The binder covered a surface of an Actinomycetota MmcQ/YjbR family DNA-binding protein where a tryptophan-bearing acidic loop and a tyrosine-bearing loop flanked a patch of hydrophobic side chains edged with lysines. All structures and binding outcomes here came from computation, not from measurement.

The target sequence was: MKPGEALDHALAKPGAWPDEPWEGDTVAKVDAKIFCFGGARTVGVKCGVTREEADEWLRAYPQDAAVMPYIGRNGWNTLTMGGAISDEEILEAIDTSYRLVVEKLPKSRRPAGWEG

The starting design, a helical minibinder of 75 residues, was: SDREVIRELQEFLDRFSGEYDDEEDAAAISQAMGIIERSRSLEEVYRKVRRRMKPRPAAFILRLIERWERERPGQ

Backbone model:
């Protein structure tokens, strides 16, 4: 999967929009919250409600999944593309991150169609 | 020394790494740590943060650095 394709997938989610909070990084946000960090060959995504749930990815993909610096204790991982993790699974991880982030929004702020 | 100041700042920010619920705030700390690691002095850190980060994440980081300066021994 090409680097831009993962971010395009994220930005197609209901209510998603791009931001560039500092030079060199683009993120996908819903409401005011980041749900996907776009990298050249990586995505940063919330893989679980807890660090323990997200650690399943590290066990399954020790070469291509790592704890994200600083926000990792909240279940965020860096997933490397083009390795052992299939493109389909990368896209599913983005979908999971989006759902987990939207579920923490007040119900009135959740985009229409967010579940689908 | 400048290197000691930089090291103290890194240790301070590292202690706060688990305290932020806001993903943008936590990611801003990660970005700032990268800047600090490549800087030779506190002045260089301030300049790079202001230049490379958008105003809101920059202001957040600058407030943390200013808090650290106030809380250092001898302040």

The binder's second helix supplied much of the interface, reaching both Trp22 and Tyr70 of the target, while binder residues 52–54 followed the acidic loop. Each mutant was made from the best design so far, the incumbent, and compared with it. Substitutions always refer to the binder.

The first mutant combined Glu24→Phe, Ile29→Phe and Arg56→Gln. Glu24 had formed a salt bridge with target Lys29 and lain against Ile34, Ile29 had touched target Tyr70, and Arg56 had no lasting contact. The mutant was predicted to bind far worse and could not be placed reliably on the target. Losing the charge pair or crowding the interface with rings could each have contributed.

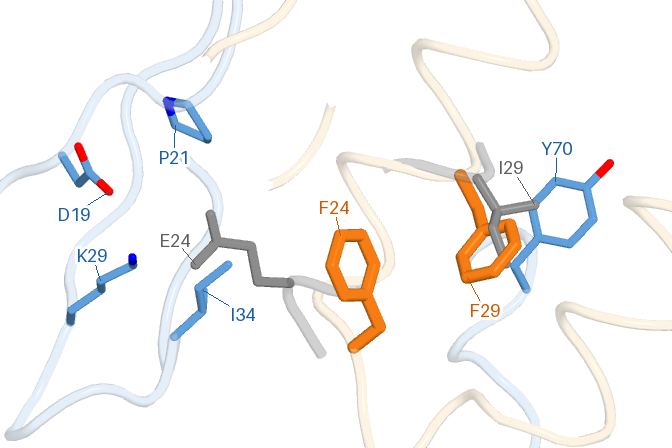
Glu24→Phe and Ile29→Phe are overlaid on the incumbent's pose, with old side chains gray, new ones orange, and target residues, including Lys29, Ile34 and Tyr70, blue. Dashes in these pictures mark polar contacts in a single prediction; the discussion ignores those that don't recur across predictions.

Gln31→Tyr changed a second-helix residue that rested against target Trp22. This mutant was predicted to bind far better and became the incumbent. Tyr31 kept that contact and added a hydrogen bond to the backbone of target Glu23, while binder Glu24 also reached Trp22. Tyrosine probably suited the loop because it offered both a ring for the tryptophan and a hydroxyl for the main chain.

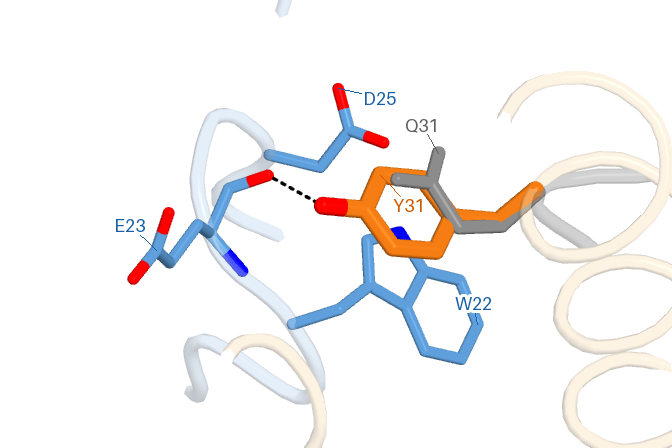
Gln31→Tyr is shown with target Trp22, Glu23 and Asp25.

Val5→Leu, Ala28→Leu and Ser30→Ala came together. Val5 lay outside the interface, whereas Ala28 touched target Trp22 and Ser30 touched target Tyr70. Predicted binding was far worse. Both contacts survived, but binder Glu24 and Ala27 lost Trp22, and binder Gly18 lost a backbone hydrogen bond to target Arg73. The bulkier Leu28 may have held the helix away from the tryptophan, although its effect was not isolated.

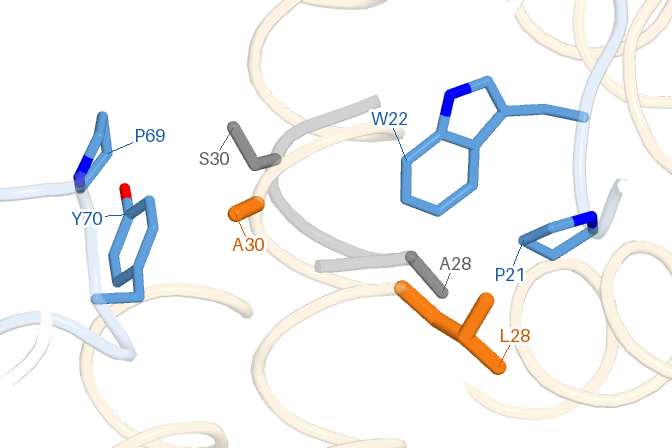
Ser30→Ala and Ala28→Leu are shown with target Pro21, Trp22, Pro69 and Tyr70.

Met53→Arg replaced a loop residue that also leaned on target Trp22. The mutant was predicted to bind far worse, and no dependable bound arrangement emerged. A flexible, nonpolar methionine can fit closely around an indole ring, and burying a charged group in its place was probably costly.

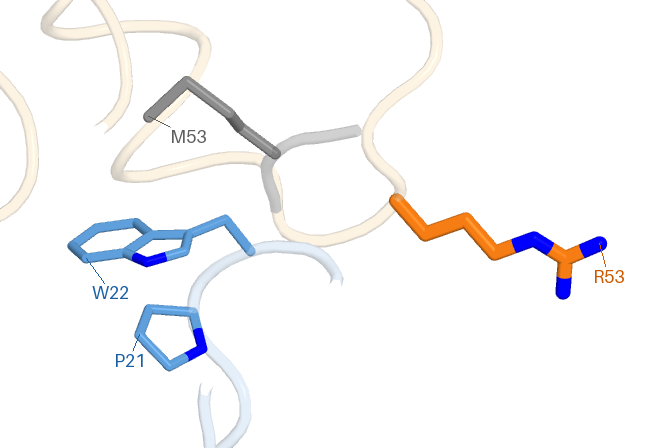
Met53→Arg is overlaid on the incumbent's pose beside target Pro21 and Trp22.

The next mutant carried Glu23→Phe, Ala28→Phe and Lys54→His. Binder Glu23 had touched target Trp76, and Ala28 target Trp22. Lys54 had made a salt bridge to target Asp19, and had both packed against target Glu20 and Pro21 and hydrogen-bonded to their backbone. The combination was predicted to bind far worse. Its position was too uncertain to assign contacts, though enlarging residue 28 was again a plausible cause.

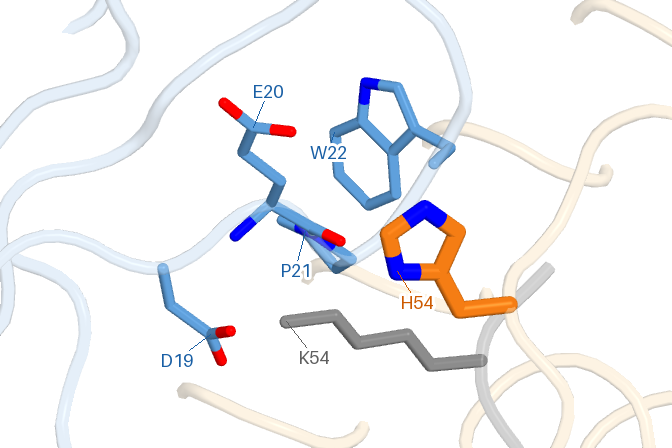
Lys54→His is shown with target Asp19, Glu20, Pro21 and Trp22.

Lys54→Gln altered the same lysine alone. Predicted binding was about the same, and the incumbent stayed. Gln54 kept the packing and main-chain hydrogen bond with target Pro21 but gave up Asp19 and Glu20, and contacts elsewhere with target Trp22, Tyr70 and Arg73 lapsed. The salt bridge was apparently dispensable, as charge pairs exposed to water often are.

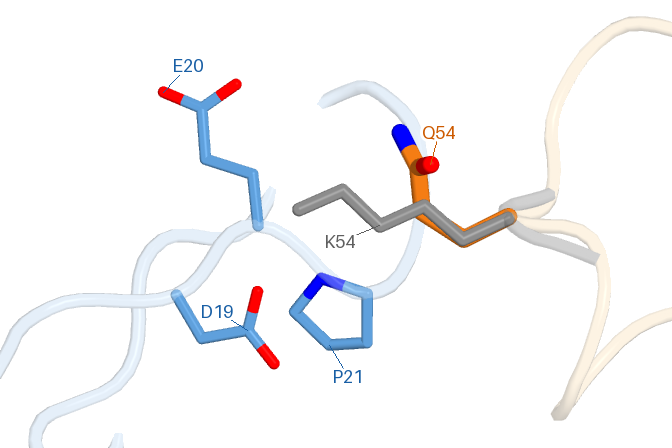
Lys54→Gln is shown with target Asp19, Glu20 and Pro21.

Ala26→Leu enlarged a second-helix residue that touched only target Ile71. The mutant was predicted to bind better and was carried forward. Leu26 reached target Tyr70 and Arg73 as well as Ile71. Backbone hydrogen bonds formed from binder Ser17 and Tyr20 to target Arg73, replacing that from Gly18, and from binder Asp21 to target Asn74, although binder Glu24 left target Trp22. Leucine probably filled space that alanine had left empty and helped settle the neighboring binder loop.

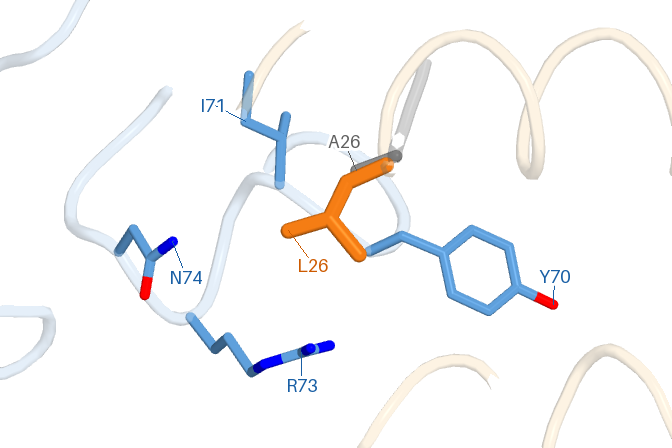
Ala26→Leu is shown with target Tyr70, Ile71, Arg73 and Asn74.

Glu23→Trp changed the binder glutamate lying against target Ile71 and Trp76. The mutant was predicted to bind about as well as the incumbent and was not kept. Trp23 retained both partners, reached target Lys33, Val101 and Lys104, and hydrogen-bonded to the backbone of Ile34. Meanwhile, binder Glu24 traded its salt bridge with target Lys29 for contacts with Lys33 and the Ile34 backbone. Gains and losses may have canceled.

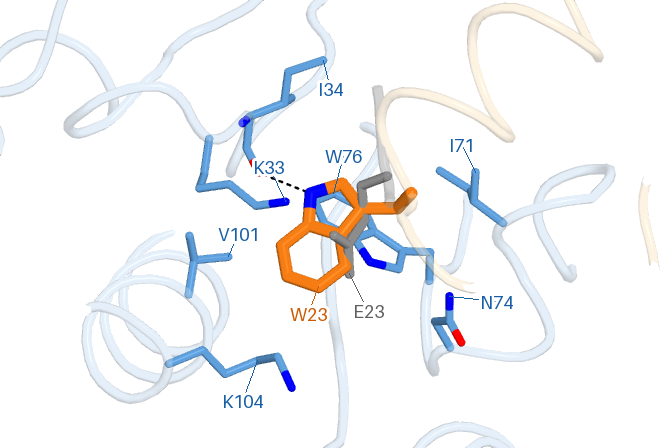
Glu23→Trp is shown with target residues including Lys33, Ile34, Ile71 and Trp76.

Arg52→Lys altered a third-helix residue that lay against target Glu23 and shared a main-chain hydrogen bond with it. Predicted binding was essentially unchanged, so arginine remained. Lysine preserved both interactions, as might be expected when one long, positive side chain replaces another and the hydrogen bond involves only backbone atoms.

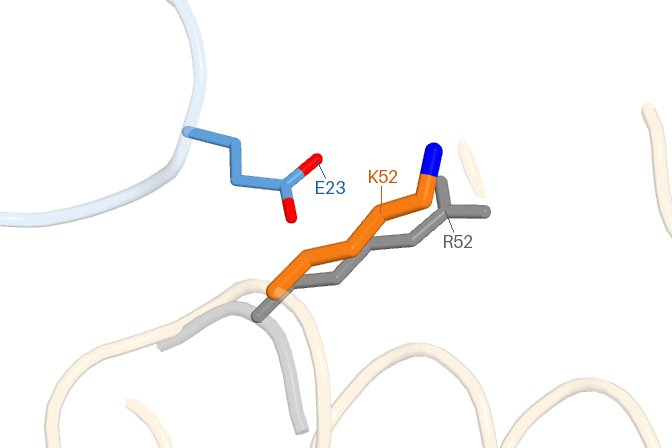
Arg52→Lys is shown with target Glu23.

Asp22→Leu, Tyr31→Arg and Lys54→Arg were made together. Asp22 had formed a salt bridge with target Lys33, while Tyr31 and Lys54 held the acidic loop. This mutant was predicted to bind worse. Both arginines reproduced their predecessors' contacts, but Leu22 only grazed Lys33. Binder Glu23 and Glu24 paired with that lysine instead, and Glu24 abandoned target Lys29. The rearranged charges or the missing aromatic ring at position 31 could have been responsible.

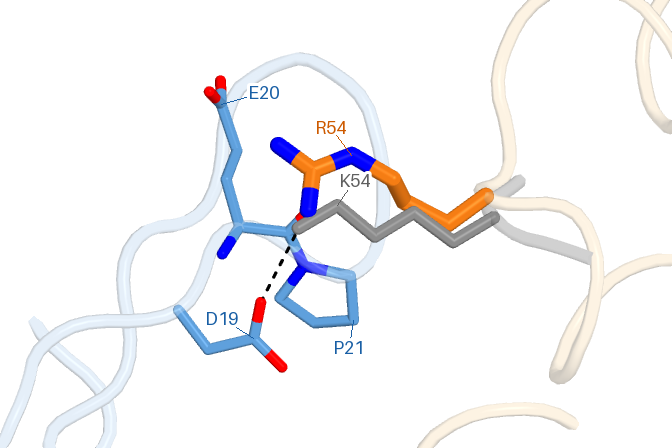
Lys54→Arg is shown with target Asp19, Glu20 and Pro21.

Ala27→Val modified a second-helix residue facing target Trp22 and Phe37. The mutant was predicted to bind far worse. Valine added a contact with target Ile71, but binder Arg52 no longer packed against target Glu23, and binder Lys54 lost its main-chain bond to target Pro21. The branched side chain, also less favorable in a helix, probably wedged the surfaces apart.

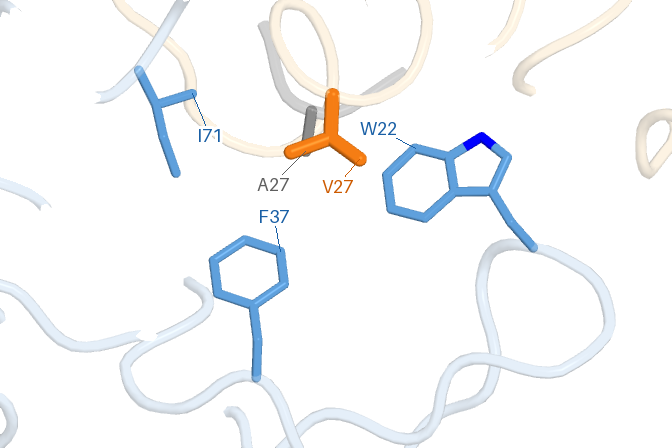
Ala27→Val is shown with target Trp22, Phe37 and Ile71.

Another mutant joined Asp2→Lys, Tyr31→Met and Pro57→Asp. Asp2 had no persistent partner, Tyr31 engaged target Trp22 and Glu23, and Pro57, in the fourth helix, touched Trp22. Binding was predicted to be far worse. Met31 kept Trp22 but lacked the hydrogen bond, Asp57 merely brushed target Pro21, and binder Ala28 lost Trp22. New hydrogen bonds to target Asn74 and Ile34 apparently did not compensate for a less enclosed tryptophan.

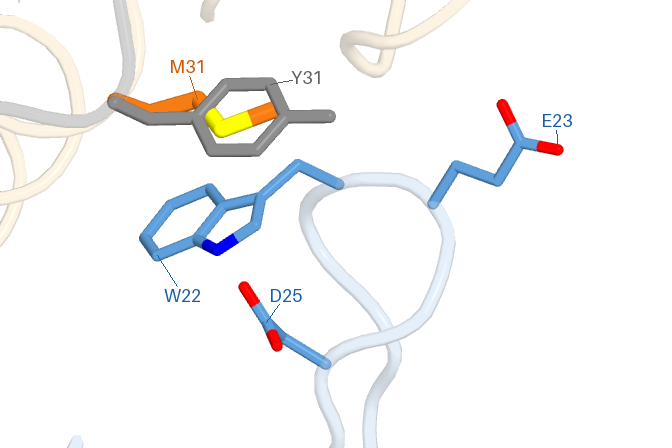
Tyr31→Met is shown with target Trp22, Glu23 and Asp25.

Ala27→Tyr put an aromatic ring in place of the methyl group between target Trp22 and Phe37. The mutant was predicted to bind far worse. Tyr27 kept both partners and added target Met68, so the contacts alone did not explain the result. Taken with valine, it suggested that this position had little room to spare.

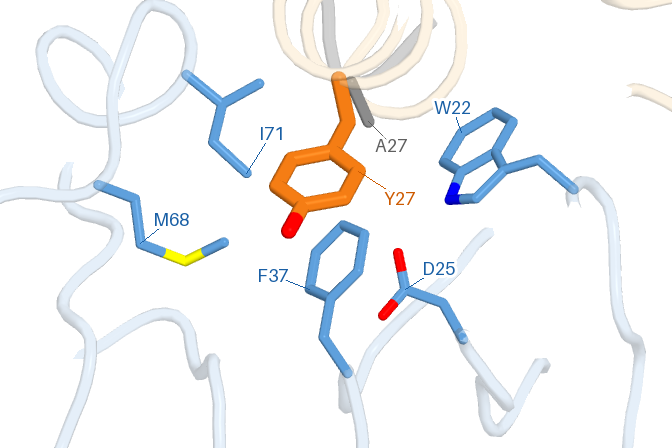
Ala27→Tyr is shown with target residues including Trp22, Phe37 and Met68.

Glu23→Ala, Ala27→Gly and Ile36→Met all fell in the second helix. Binder Glu23 had touched target Ile71 and Trp76, Ala27 had touched target Trp22 and Phe37, and Ile36 had no regular contact. The mutant was predicted to bind better and became the incumbent. Ala23 met Phe37 as well as Ile71 and Trp76, Gly27 scarcely reached Trp22, and Met36 stayed out of the interface. Binder Glu24 regained target Trp22. Smaller side chains may have let the helix sit closer, but no single substitution could be credited.

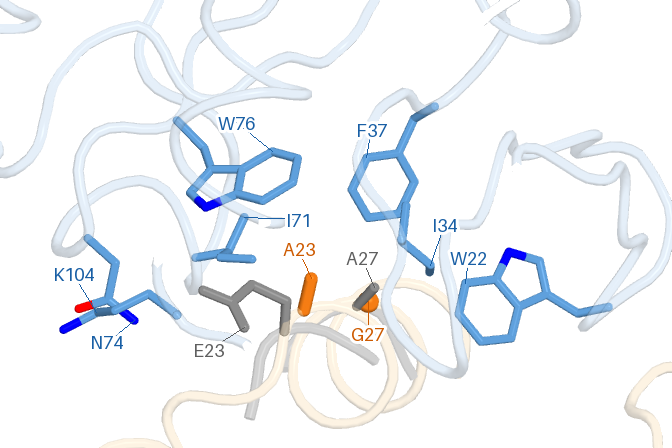
Glu23→Ala and Ala27→Gly are shown with target residues including Trp22, Phe37, Ile71 and Trp76.

Asp21→Asn, Glu24→Arg and Lys54→Glu each altered a charge. Asp21 had made a backbone hydrogen bond to target Asn74, while Glu24 and Lys54 had paired with target Lys29 and Asp19, respectively. The mutant was predicted to bind far worse, with no trustworthy placement. Both reversals would have turned salt bridges into like-charge encounters, which was probably more damaging than simply removing a charge.

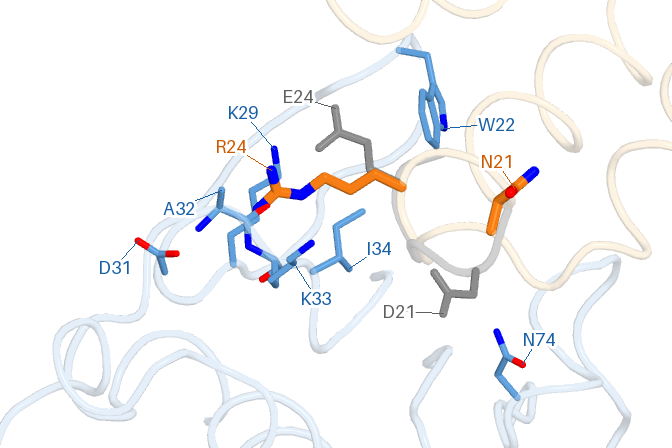
Glu24→Arg and Asp21→Asn are overlaid on the incumbent's pose near target Lys29, Ile34 and Asn74.

Asp14→Met replaced a first-helix residue that was hydrogen-bonded to target Tyr70. The mutant was predicted to bind much as before, and the incumbent stood. Met14 made only glancing contact with Tyr70, and binder Ile29 lost touch with that ring. The hydrogen bond seemed to contribute little, perhaps because water could serve equally well.

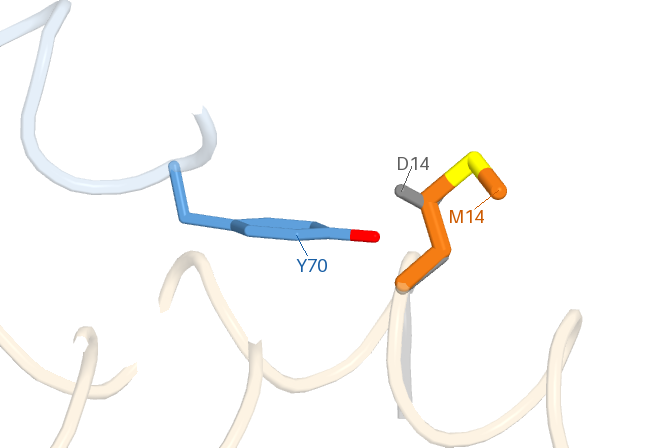
Asp14→Met is shown with target Tyr70.

Leu26→Ala was combined with Ala28→Asp and Pro57→Val. Leu26 had covered target Tyr70 and Ile71, Ala28 had touched target Trp22, and Pro57 had met target Pro21 and Trp22. The mutant was predicted to bind far worse, and its bound position could not be established. It undid a favorable substitution and placed a charge beside the tryptophan, both likely penalties, while the share of Val57 remained unknown.

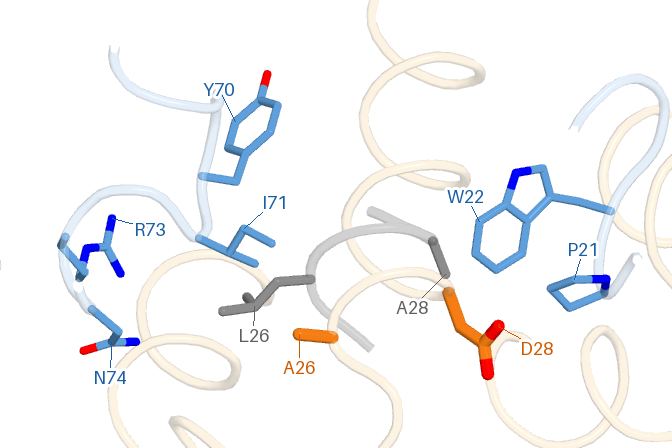
Leu26→Ala and Ala28→Asp are shown with target residues including Trp22, Tyr70 and Ile71.

The best design in the series therefore carried Glu23→Ala, Ala26→Leu, Ala27→Gly, Gln31→Tyr and Ile36→Met. It was predicted to bind far better than the starting design, and its interface was modeled with confidence.

Its sequence was: SDREVIRELQEFLDRFSGEYDDAEDLGAISYAMGIMERSRSLEEVYRKVRRRMKPRPAAFILRLIERWERERPGQ

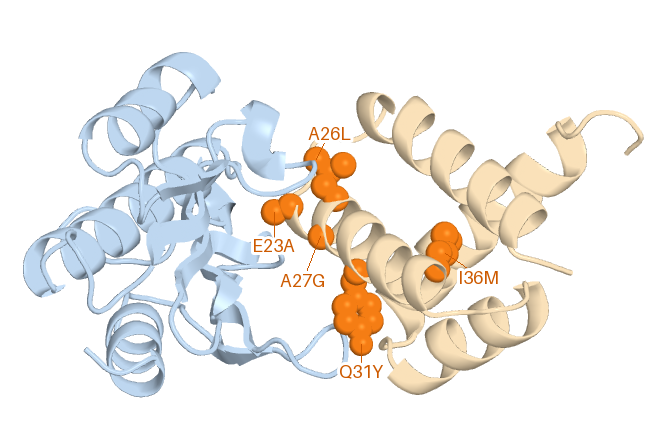
The final complex is shown with the target pale blue, the binder pale orange, and side chains that differ from the start as orange spheres.

Overall, the predictions favored a binder that enclosed target Trp22 and laid its second helix close against target Phe37, Tyr70, Ile71 and Trp76. Added bulk helped at binder position 31, where tyrosine supplied a ring and a hydrogen bond donor, and at position 26, where leucine extended the hydrophobic contact. Position 27 favored a very small residue, alanine or glycine. Position 23 was more permissive, tolerating tryptophan, although the best design had alanine there. Nonpolar Ala28, Met53 and Pro57 completed the binder's wrap around the tryptophan.

Along the polar margins, the favored design kept backbone hydrogen bonds to target Pro21, Glu23, Arg73 and Asn74, and acidic residues at binder positions 22 and 24 opposite target Lys33 and Lys29. Binder positions 14, 52 and 54 each accepted a substitution with little predicted effect. The clearest things to avoid were anything larger than alanine at 27 and arginine at 53. On the weaker evidence of combined substitutions, the predictions also disfavored bulk or charge at 28, replacing Tyr31 or Pro57, and reversing the charges at 24 and 54.